# Side-chain changes in a minibinder against a Mucilaginibacter DUF551 protein

The surface covered by the binder consisted of one face of a helix, the edge of a neighboring strand and nearby loops. It belonged to a DUF551 domain-containing protein from an unclassified Mucilaginibacter, and the sequence used may represent a single domain. All structures and binding outcomes described here are computational predictions, and none was measured in a laboratory.

Target sequence: MTWISIKEKLPAENQPVLLYNINSDPDTVYGLLDNYLVSALTTKNGQPEWEDHLAAPQSLTNYTHWMPLPEPPRSEDEHARAIQMVADSIVSHHIPNDSRLNEFSFRIIVEGQAYEVSYKKDADGYWAFTRYK

Starting binder, 79 residues: SLSDIDFDAILDASRRLISDERDAAVDVEASLDILSSPDGRDVLLIFRYLFRYADGSSTDIYIIVDEDGNVRVYKIKNQ

The target helix presented nonpolar A82, M85, V86 and I90 among polar residues such as E78, R81, S89 and H93. The binder laid its own helix and sheet against this face, while its first strand formed backbone hydrogen bonds with target I109 and E111. Every change below was made in the binder, and each mutant was compared with the parent sequence, the best design at that point.

## 1. A25L and L32M

Binder loop residue A25 grazed target H93. L32, in the first strand, rested on A82 and V86 while its backbone paired with I109 and E111. The calculation strongly disfavored the mutant, which had no reliable bound pose. Flexible methionine may have fitted the leucine's site poorly, but the two changes could not be separated.

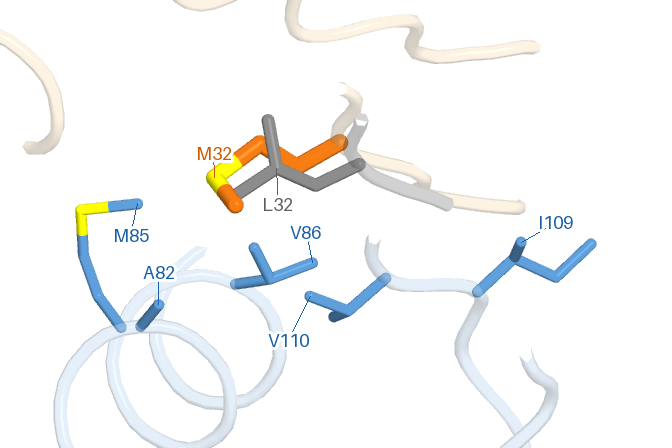
L32M near target A82, M85, V86, I109 and V110, with the old side chain gray, the new one orange and target residues blue. In every panel, a dashed line is a polar contact in that particular model; only those that persist from model to model count as bonds in the text.

## 2. L2K and I34K

L2, near the binder's N terminus, lay against target E78, and I34 of the first strand met R74 and E111. The result was a large predicted loss, with no dependable placement of the binder. Despite the nearby glutamates, lysine may have been a poor substitute for nonpolar contact at either site.

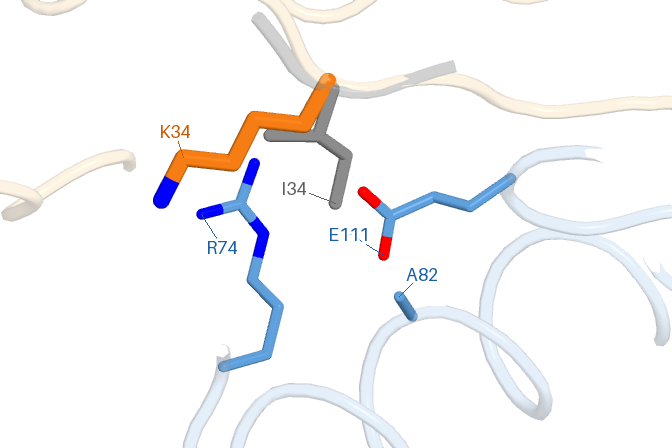
I34K, overlaid on the earlier design's pose, with target R74, A82 and E111.

## 3. I10V

In the binder's helix, I10 leaned on target M85. Predicted binding was stronger with valine, and this mutant became the parent sequence. V10 still reached M85, so the smaller side chain evidently sufficed, although the contacts did not explain the improvement.

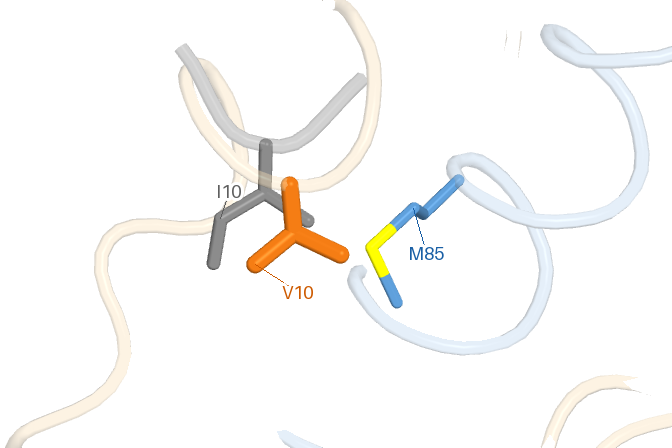
I10V beside target M85.

## 4. I34V

Binder I34 touched both R74 and E111 of the target. Shortening it by one carbon was predicted to be strongly deleterious. V34 kept E111 but lost R74, and a new hydrogen bond between binder S3 and target E78 did not compensate. The longer side chain may have reached the arginine more dependably.

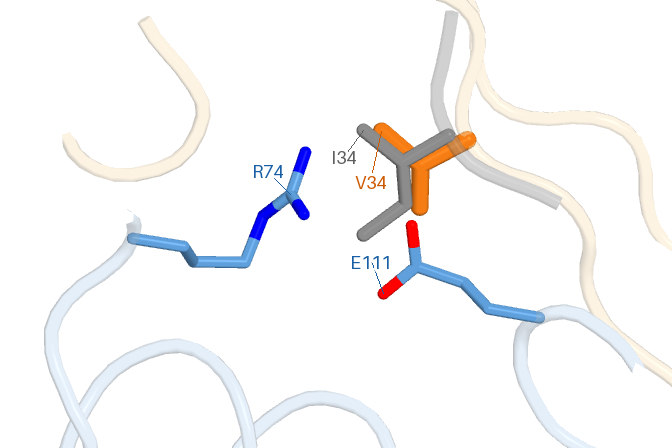
I34V with target R74 and E111.

## 5. V28P

V28, in the binder's first strand, sat against I90, H93 and H94 at the end of the target helix. By the model, the proline mutant was far less likely to bind, and its position on the target was uncertain. Proline lacks an amide hydrogen and restricts the backbone, which probably disturbed the strand.

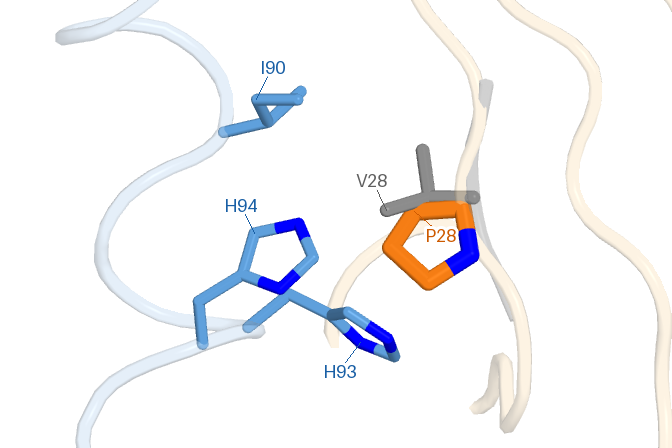
V28P, overlaid on the earlier design's pose, with target I90, H93 and H94.

## 6. S14N and I46K

Neither S14 in the binder's helix nor I46 in its second strand had a persistent contact with the target. The calculation favored the pair, and both changes entered the parent sequence. The new residues also stayed clear of the target, so the interface offered no explanation, and neither could be credited alone.

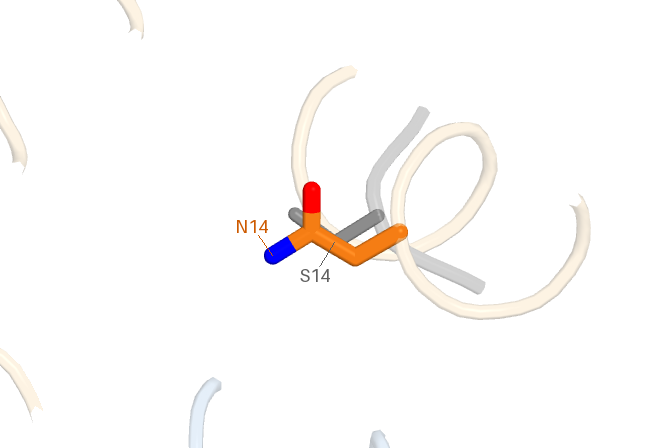
S14N, with no target residue close enough to be drawn.

## 7. F7Q and I34K

The ring of F7, in the binder's helix, covered target R81, A82 and M85, while I34 adjoined R74 and E111. Predicted binding became much weaker. Q7 retained only M85, and K34, though still touching both partners, brought positive charge close to R74. Lost aromatic coverage and charge repulsion were both plausible causes.

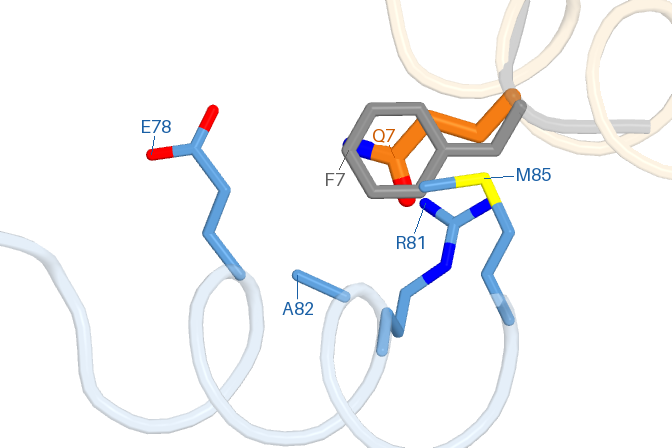
F7Q with target E78, R81, A82 and M85.

## 8. V28S

Binder V28 made nonpolar contact with target I90 and H93. Serine in its place produced a large predicted loss. S28 still touched both and even hydrogen-bonded to H93, while binder R22 lost its bond to target S92. A small hydroxyl side chain probably covered I90 less well than valine, a deficit that new contacts here and elsewhere did not offset.

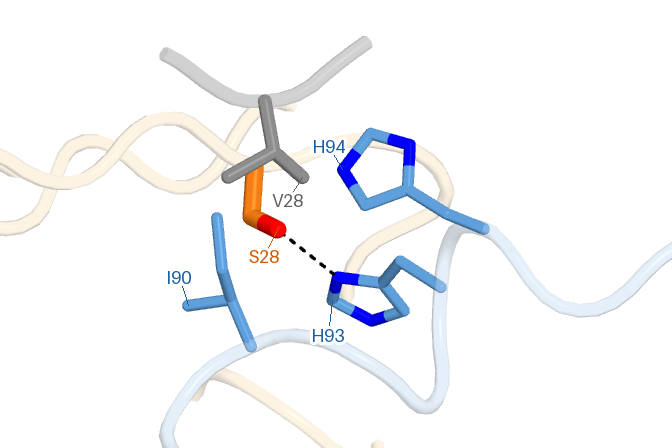
V28S with target I90, H93 and H94.

## 9. D27S and A30K

In the binder's first strand, D27 brushed target H93, and A30 faced I90 while pairing its backbone with I109. This mutant was heavily disfavored by the calculation and yielded no credible complex. A long, charged lysine probably could not fit where a methyl group met the target helix, though D27S may have contributed.

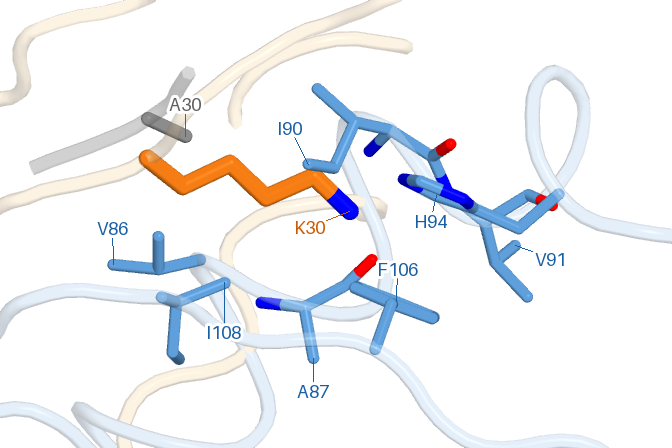
A30K, overlaid on the earlier design's pose, amid target V86, A87, I90, V91, H94, F106 and I108.

## 10. I5N and D33S

Both binder residues were peripheral: loop residue I5 skimmed target R81, and strand residue D33 skimmed E111 and G112. The model rated the mutant much less likely to bind. N5 had no lasting contact, S33 only grazed E111, and binder L2 traded its packing against E78 for a backbone hydrogen bond. These modest shifts did not account for so large an effect.

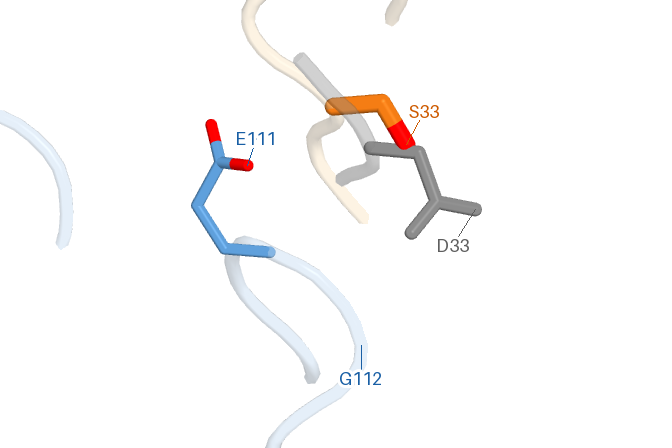
D33S with target E111 and G112.

## 11. S31V and R41H

Binder S31 lay against target I109 within the paired strands, and loop residue R41 had marginal contact with target Q15. Together the changes were predicted to be highly deleterious, leaving no trustworthy pose. Valine usually suits a strand, but its branching may have crowded I109; the role of R41H remained unresolved.

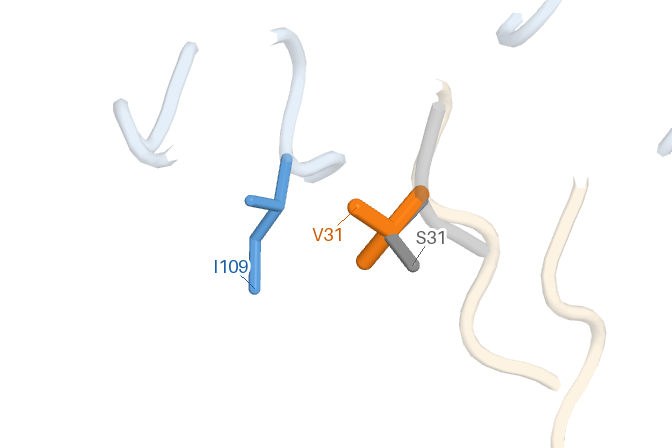
S31V, overlaid on the earlier design's pose, beside target I109.

## 12. V26S

V26, early in the binder's first strand, made only glancing contact with target H93. Predicted binding was weaker with serine. The contact remained equally slight, so the cost may have come from serine's lower preference for strand conformations.

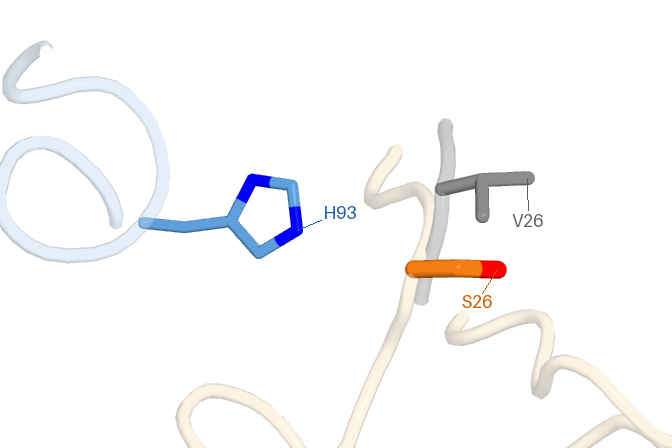
V26S near target H93.

## 13. R22L and I34V

R22, in the binder's helix, hydrogen-bonded with target S89, S92 and H93 and lay against I90; I34 met R74 and E111. The combination was predicted to be neutral and was not retained. L22 replaced the hydrogen bonds with nonpolar contact on I90 and H93. V34 kept R74 this time, which may explain why the loss in mutant 4 did not recur, although R22L could also have offset a cost.

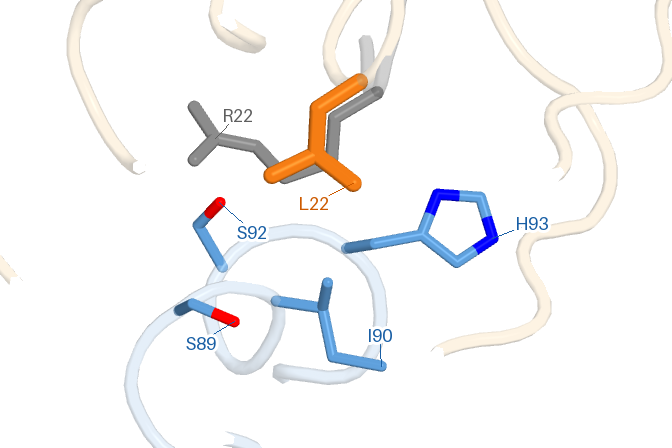
R22L with target S89, I90, S92 and H93.

## 14. R22L and Y62D

The same change to the hydrogen-bonding R22 was paired with one at Y62, a residue of the binder's third strand with no regular target contact. A predicted gain followed, and both changes joined the parent sequence. L22 again rested on target I90 and H93, while D62 stayed off the interface. Leucine plausibly suited that patch, but neither change was tested alone.

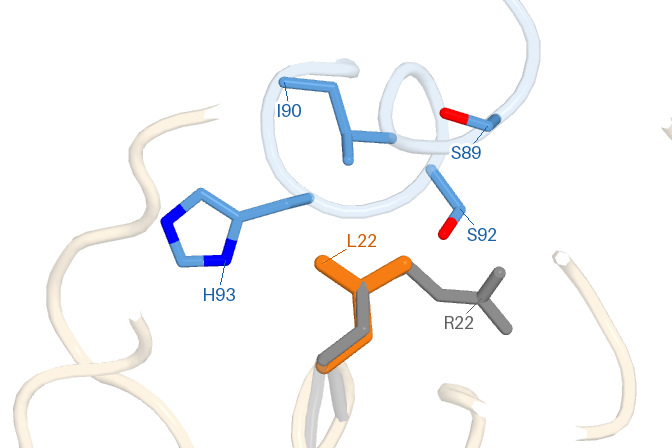
R22L among target S89, I90, S92 and H93.

## 15. I5F

Binder loop residue I5 scarcely reached target R81. Phenylalanine left predicted binding essentially unchanged, and the parent sequence was kept. The ring found no stable partner, suggesting that extra bulk had little to engage there.

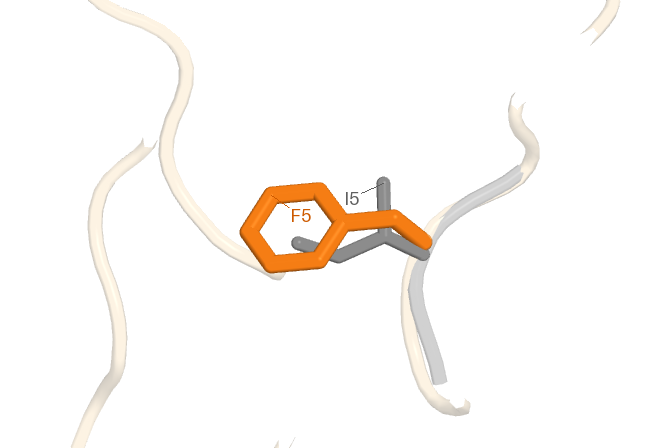
I5F, with the old binder overlaid on the new pose and no target residue close enough to be drawn.

## 16. L45M and F47L

In the binder's second strand, L45 was just in reach of target M85, and F47 covered M85 and V86. The calculation showed no clear preference, so neither change was adopted. M45 made fuller contact with M85, whereas L47 kept M85 but lost V86. These nonpolar exchanges may have balanced each other.

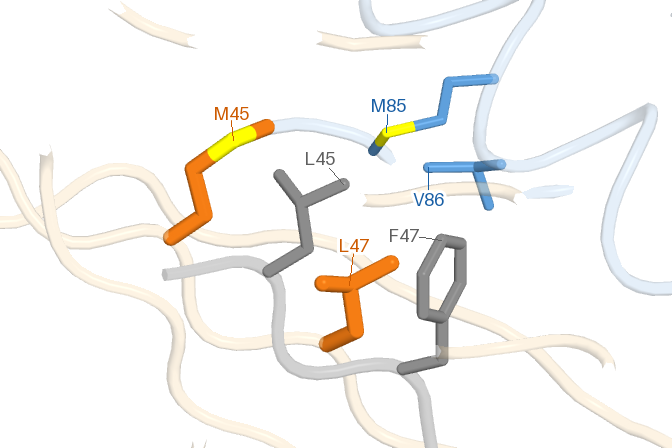
F47L and L45M with target M85 and V86.

## 17. L22E

Binder L22 rested on target I90 and H93. With glutamate there, the design was less likely to bind, by the model. E22 hydrogen-bonded to S92 and the H93 backbone and still touched H93, but left I90. The new bonds probably failed to repay the cost of partly burying a carboxylate.

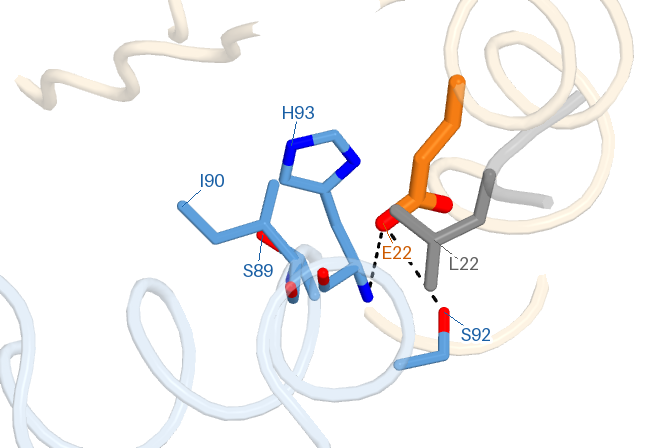
L22E with target S89, I90, S92 and H93.

## 18. L22V

The binder leucine that spanned target I90 and H93 was next exchanged for valine. This change was predicted to be neutral, and leucine stayed. V22 touched H93 and made a backbone hydrogen bond with it, but also left I90. Losing I90 was therefore unlikely to be the whole reason for glutamate's penalty.

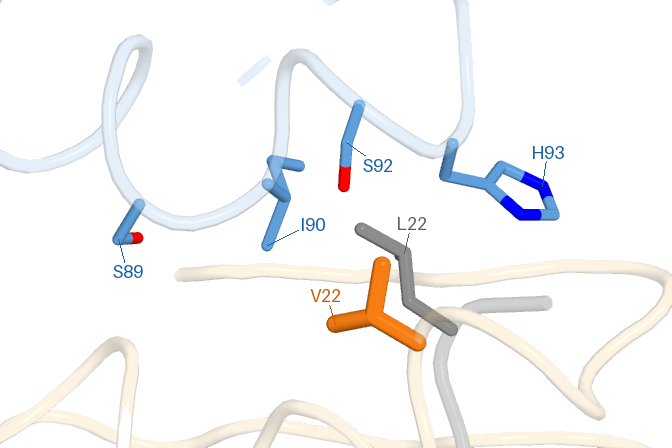
L22V with target S89, I90, S92 and H93.

## 19. L11A and S37G

L11, in the binder's helix, lay against target D88 and S89, while loop residue S37 had no consistent partner. There was no appreciable predicted gain or loss, and the parent sequence stood. A11 touched M85 instead, and G37 grazed E71. Binder R15 gave up its hydrogen bond to the D88 backbone and settled against S89, perhaps filling in for the leucine.

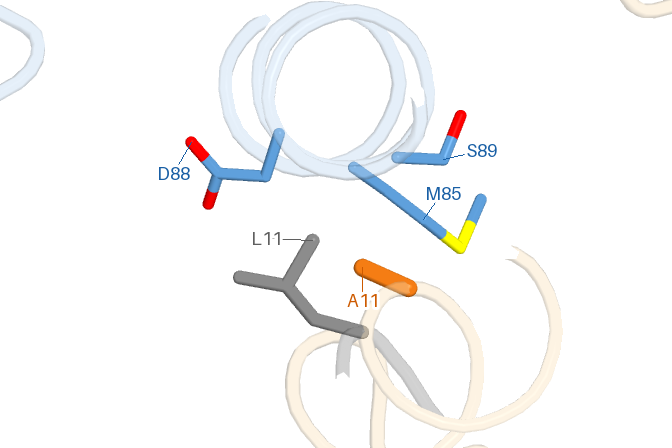
L11A with target M85, D88 and S89.

## The resulting design and the target's preferences

Mutant 14 was the best design overall, carrying I10V, S14N, R22L, I46K and Y62D. Its predicted binding was much stronger than that of the starting binder, and its interface was modelled with confidence.

Final binder: SLSDIDFDAVLDANRRLISDELDAAVDVEASLDILSSPDGRDVLLKFRYLFRYADGSSTDIDIIVDEDGNVRVYKIKNQ

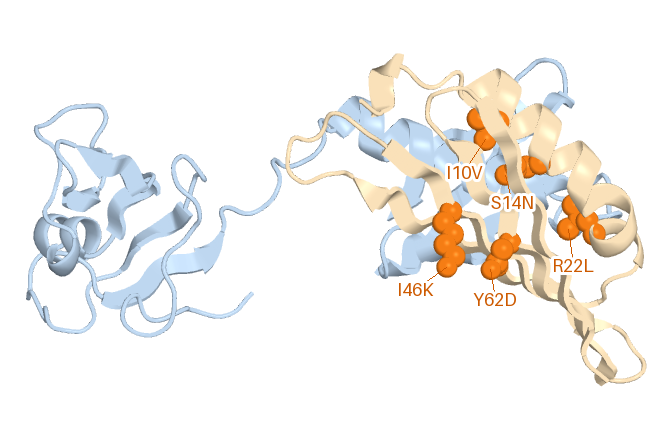
The final complex, with the target pale blue, the binder pale orange and side chains differing from the start as orange spheres.

The predictions favored nonpolar coverage of the target helix. Binder F7, V10, L32 and F47 covered the region of A82, M85 and V86, with valine preferred to isoleucine at position 10. Around target I90 and H93, the model preferred valine at binder position 28 and accepted leucine or valine at 22, while Y49 hydrogen-bonded to S89. Serine at 26 or 28 and glutamate at 22 were disfavored, even where they added hydrogen bonds.

Along the target's strand edge, the calculations favored keeping binder A30, S31 and L32, which carried the contacts with I109 and E111, and retaining isoleucine at 34 to reach R74. They argued against proline at 28 and, less conclusively because the changes came in pairs, against lysine at 2, 30 or 34 and the loss of the aromatic ring at 7.